Designing a minibinder against a BrnT family toxin

The target, a BrnT family toxin from Chroococcales: MEFEWDIDKNKANQKKHKISFEEAAEIFPYPTYEIVDTRIDYGEIRYIAIGSNSQLTIMTVVYTETEGRLRLISARRANTKEQELHYDYRT

The starting binder, 82 residues long: QLERSPEAYQRAMERLPDEAARAVSEVRALGGRDPERIERIFARLERVFDEELARFEGRGRRYVQAAKDLYFRTLRKVVAAQ

The site lies largely on target strands carrying Glu34, Ile35, Val36, Ile45 and Tyr47, bordered by Thr38 and Asp41 in a loop and Phe28 and Tyr89 in helices. The starting binder meets it mainly through helix 3. All structures and binding effects here are inferred by computation, not measured. Each step changes the parent, meaning the best binder so far.

Step 1. What does A66Q + L70D do in helix 3?

Result: It is predicted to impair binding. In the parent, Ala66 rests on target Val36 and Ile45, and Leu70 on target Glu34, Ile35 and Tyr47. The variant cannot be placed reliably. Polar groups may suit this largely hydrophobic patch poorly, though neither change is isolated.

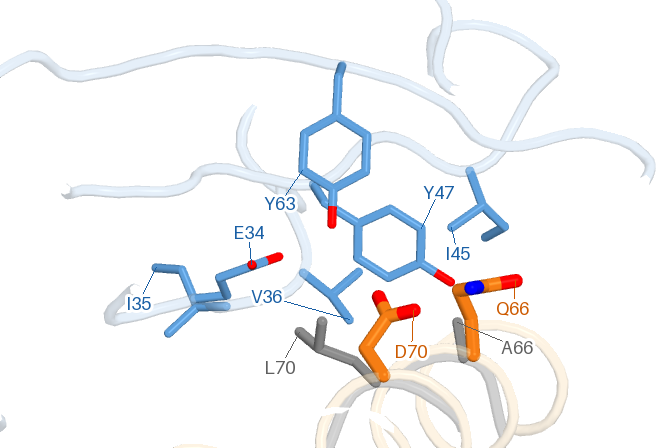
A66Q + L70D laid onto the parent's pose, with old side chains gray, new ones orange and target residues, including Glu34, Val36 and Tyr47, blue. Here and below, any dashes link polar atoms that lie close in one sampled model; the text goes by what most predictions agree on, which may be fewer bonds.

Step 2. How does R73K, also in helix 3, fare?

Result: Predicted affinity is lower. Arg73 only grazes target Tyr47 and Tyr63, yet lysine leaves the docking uncertain despite keeping the charge. Such light contacts do not explain the loss.

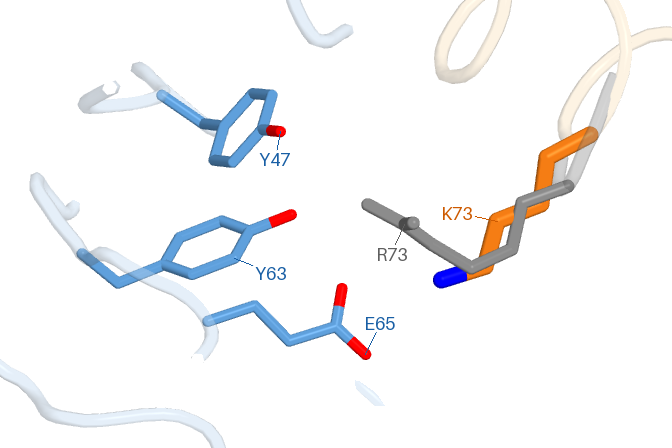
R73K beside target Tyr47, Tyr63 and Glu65.

Step 3. What follows from L70Y?

Result: Predicted affinity falls. Leucine's fit against target Glu34, Ile35 and Tyr47 gives way to an ill-defined complex, perhaps because a broad ring is the wrong shape there.

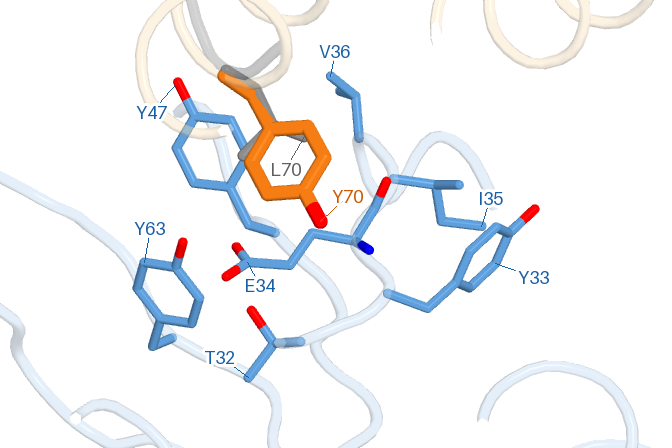
L70Y laid onto the parent's pose, near target Glu34, Ile35 and Tyr47.

Step 4. What about A66L?

Result: This is expected to reduce affinity, and no dependable binding mode emerges. Leucine is hydrophobic like target Val36 and Ile45, but alanine may already fill the room beside them.

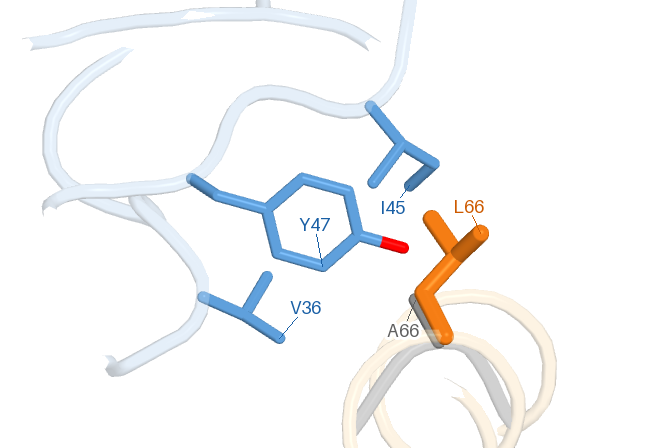
A66L overlaid on the parent's pose, with target Val36, Ile45 and Tyr47.

Step 5. How does helix 3 respond to R59Y?

Result: The change is predicted to impair binding. Arg59 forms a salt bridge with target Asp41, which neutral tyrosine cannot do. That may be why the variant's placement is uncertain.

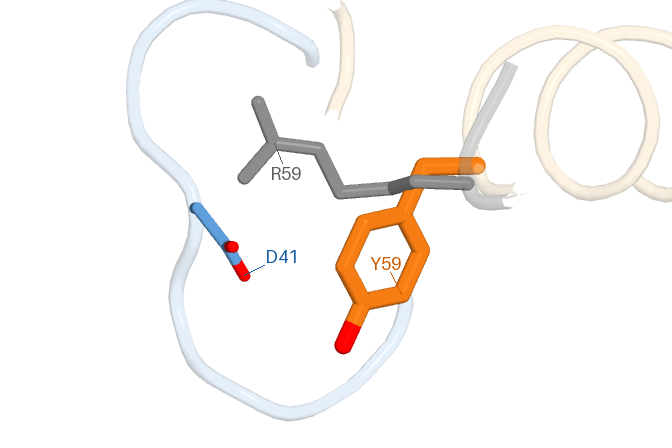
R59Y beside target Asp41.

Step 6. What happens with L70F?

Result: Predicted affinity is lower, with no clear arrangement replacing leucine's packing on the target strands. Phenylalanine lacks tyrosine's hydroxyl, so that group alone probably does not account for step 3.

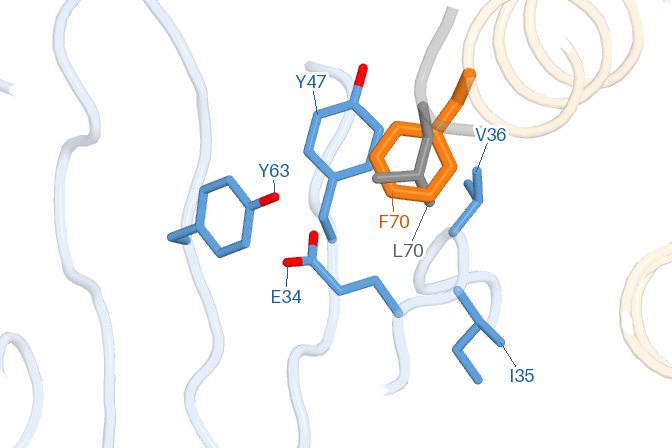
L70F near target Glu34, Ile35 and Tyr47.

Step 7. What does V24I + T74M do?

Result: Predicted affinity rises, and this becomes the parent. In helix 1, Ile24 skims target Tyr89 as valine did. In helix 3, Thr74 also skimmed that tyrosine, whereas the longer Met74 lies against target Glu34. Binder Ala21 now packs against target Tyr89, and binder Tyr71 hydrogen-bonds to the target's Glu34 backbone. Methionine's reach may help, but the credit belongs to the pair.

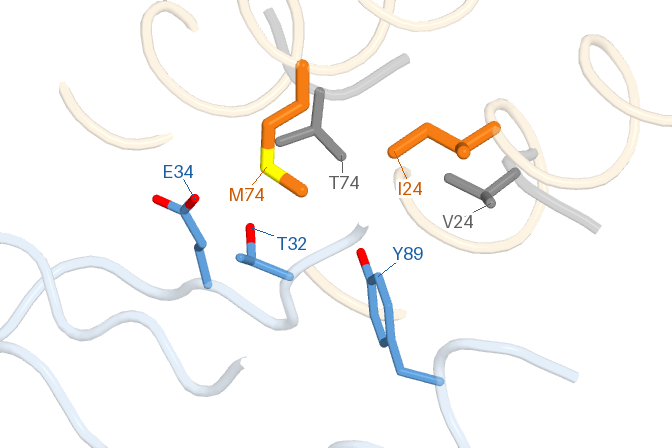
V24I + T74M with target Thr32, Glu34 and Tyr89.

Step 8. How does Y71M compare with this parent?

Result: Predicted affinity is far lower, and the complex is poorly defined. Tyr71 both leans on target Glu34 and bonds to its backbone. Methionine has neither ring nor hydroxyl, so either loss could matter.

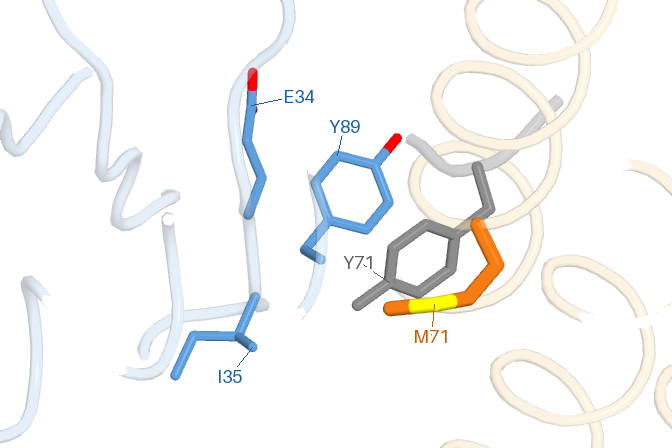
Y71M near target Glu34, Ile35 and Tyr89.

Step 9. What comes of L70I?

Result: Predicted affinity falls sharply, with no reliable docking. Isoleucine matches leucine in size but branches nearer the backbone, suggesting that target Glu34, Ile35 and Tyr47 select for shape.

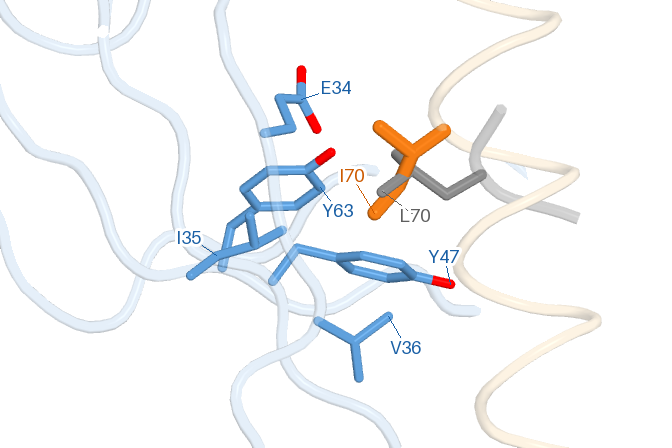
L70I beside target Glu34, Ile35 and Tyr47.

Step 10. What does L70F do in the current parent?

Result: It is expected to reduce affinity greatly. Leucine has the same target partners as before, and the ring again leaves the binder without a settled position, consistent with a poor fit.

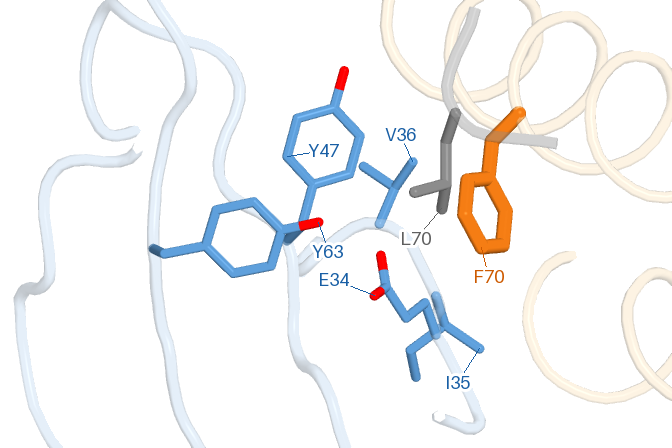
L70F among target Glu34, Ile35, Val36 and Tyr47.

Step 11. How does A67V + M74N fare in helix 3?

Result: The pair is predicted to impair binding severely. The parent's Ala67 brushes target Val36 and its Met74 rests on target Glu34, while the variant's contacts are uncertain. Added bulk at 67 or a shorter, polar side chain at 74 could be responsible.

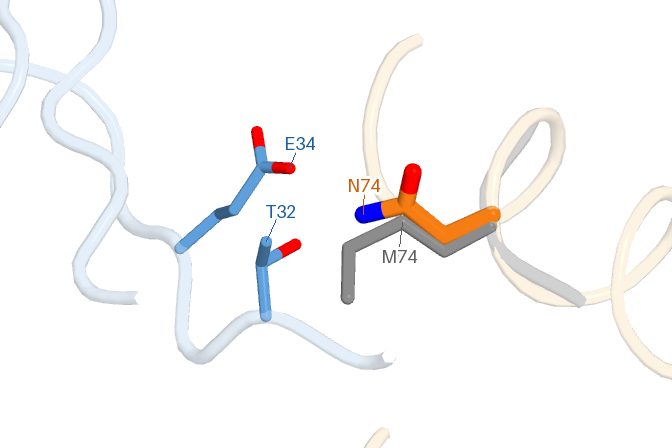
M74N laid onto the parent's pose, near target Thr32 and Glu34.

Step 12. What is the effect of R59E?

Result: Predicted affinity falls. Arg59 only grazes target Asp41 in this parent, and Glu59 keeps no lasting contact, possibly because the acids repel. Binder Arg28 gains contacts with target Tyr89 and Arg90, including a hydrogen bond to the Tyr89 backbone, but binder Ala21 loses its packing on that tyrosine.

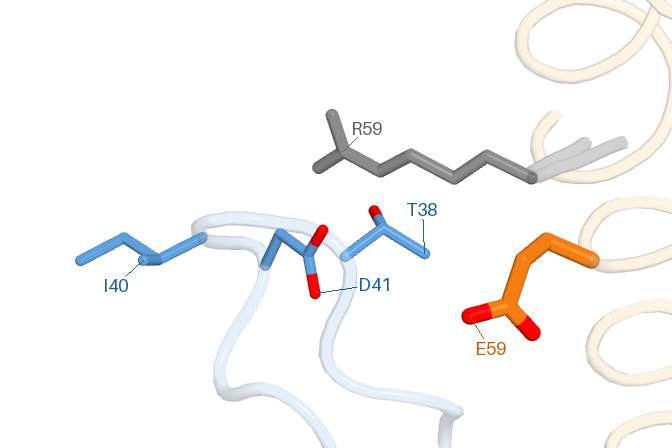
R59E with target Thr38, Ile40 and Asp41.

Step 13. What about R59Q + A66S?

Result: Predicted affinity is much lower, and no trustworthy complex emerges. Glutamine removes the positive charge near target Asp41, while serine adds a hydroxyl where alanine met target Val36 and Ile45. Either may contribute.

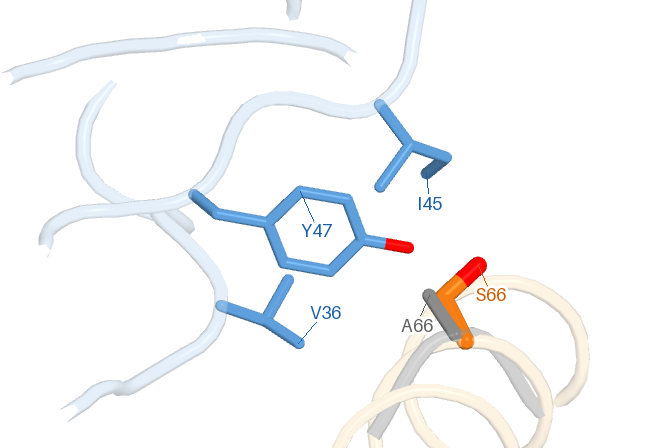
A66S beside target Val36, Ile45 and Tyr47.

Step 14. What follows from Y63F + K77M in helix 3?

Result: This is expected to reduce affinity substantially. Binder Tyr63 covers target Val36, Thr38 and Ile45, and binder Lys77 hydrogen-bonds to the backbone of target Phe28. Each change removes a polar group, but with the docking unresolved, neither can be singled out.

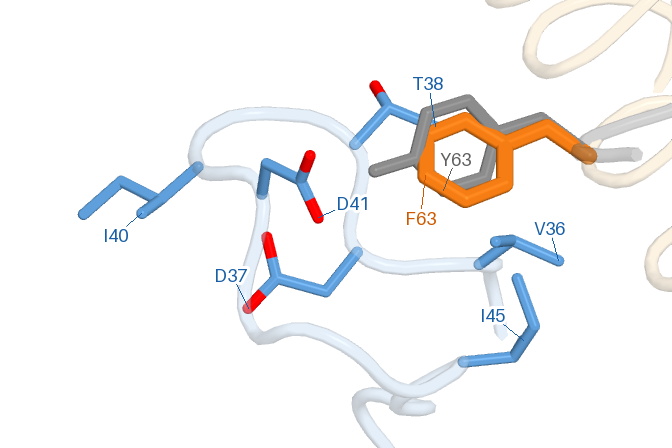
Y63F near target Val36, Thr38 and Ile45.

Step 15. How does R62E, in the same helix, fare?

Result: Predicted affinity falls steeply, and the binder's position becomes unclear. Arg62 scarcely reaches target Ile45, so contacts offer little explanation. Reversing a charge near an acidic site is one possible cause.

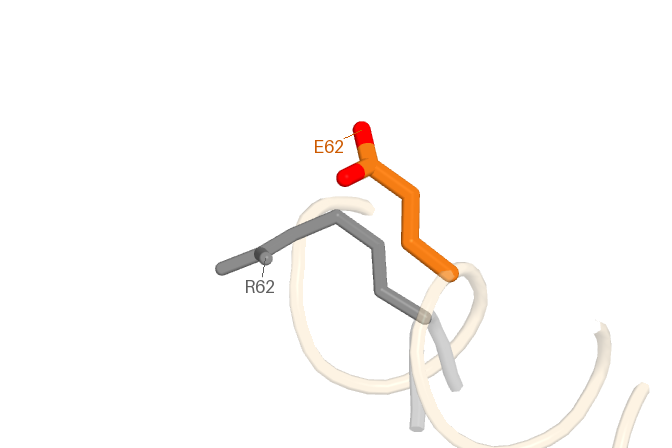
R62E, with no target residue close enough to draw.

Step 16. What does K77Y do?

Result: It is predicted to improve binding greatly and is carried forward. Lysine's hydrogen bond to the target's Phe28 backbone is traded for packing against target Met1. Binder Asp18 gains packing and a hydrogen bond with target Tyr89, and the binder's Ala66 backbone bonds to target Tyr47. A ring against nonpolar methionine may help seat the whole interface.

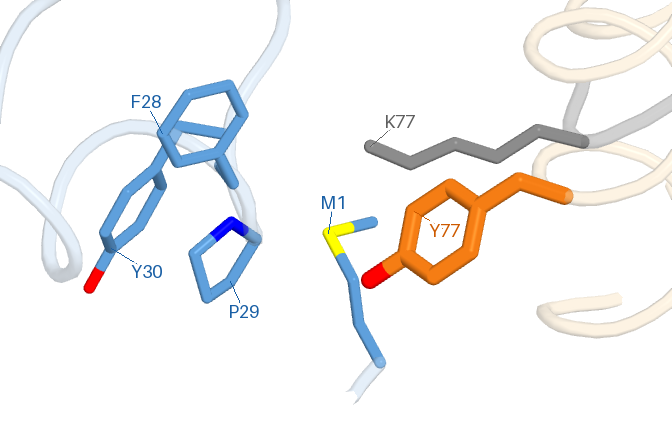
K77Y with target Met1, Phe28, Pro29 and Tyr30.

Step 17. What happens with A21W in helix 1?

Result: Predicted affinity is far lower. Alanine packs only against target Tyr89, while tryptophan also reaches target Thr32, Tyr33 and Glu34, bonding to the Glu34 backbone. However, binder Asp18 and Arg73 stop packing against target Tyr89 and Tyr63 respectively, and binder Ala66 loses its bond to target Tyr47. The large ring seems to gain local contact by unsettling the rest.

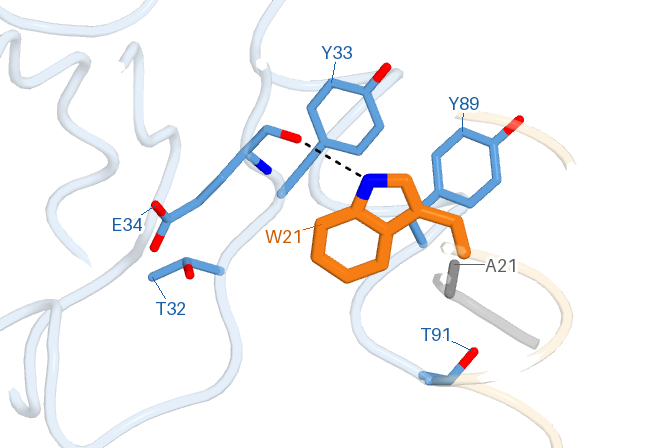
A21W among target Thr32, Tyr33, Glu34 and Tyr89.

Step 18. How does Y9Q, also in helix 1, compare?

Result: Predicted affinity is higher, and the change is kept. Tyr9 only brushes target Thr38 in the parent, and Gln9 has no persistent partner. Binder Tyr77 gains packing against target Pro29, while binder Asp18 loses its packing on target Tyr89. The benefit may be indirect, since position 9's own contacts do not explain it.

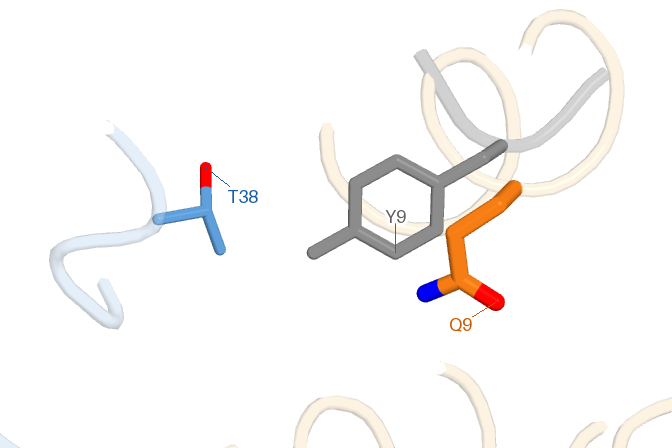
Y9Q beside target Thr38.

The best design overall carries Y9Q + V24I + T74M + K77Y, with a confidently modelled interface and far higher predicted affinity than the start.

Its sequence: QLERSPEAQQRAMERLPDEAARAISEVRALGGRDPERIERIFARLERVFDEELARFEGRGRRYVQAAKDLYFRMLRYVVAAQ

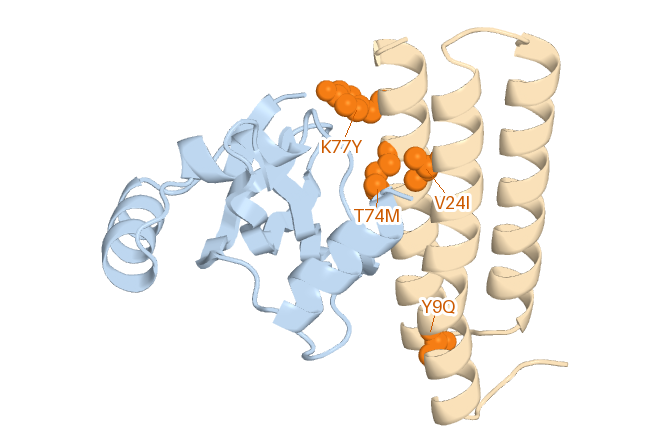
The final complex, with the target pale blue, the binder pale orange and side chains that differ from the start as orange spheres.

Against this target, the predictions favor a closely fitted helix 3. They favor a small Ala66 against target Val36 and Ile45, leucine's particular shape at 70 against target Glu34, Ile35 and Tyr47, and Tyr71 bonding to the target's Glu34 backbone. An aromatic Tyr77 suits target Met1 and Pro29, and a positive Arg59 suits target Asp41. Arginine is also preferred to lysine at 73, where it finally meets target Tyr63 and Glu65. Binder Tyr63 covers target Thr38 and Ile45, and binder Met74 meets target Glu34, though both positions are tested only in pairs.

Helix 1 supports this face, with Asp18 and a small Ala21 at target Tyr89, and glutamine preferred to tyrosine at 9. The predictions argue against bulk at binder positions 21 and 66, rings or isoleucine at 70, methionine at 71, and glutamate at 59 or 62.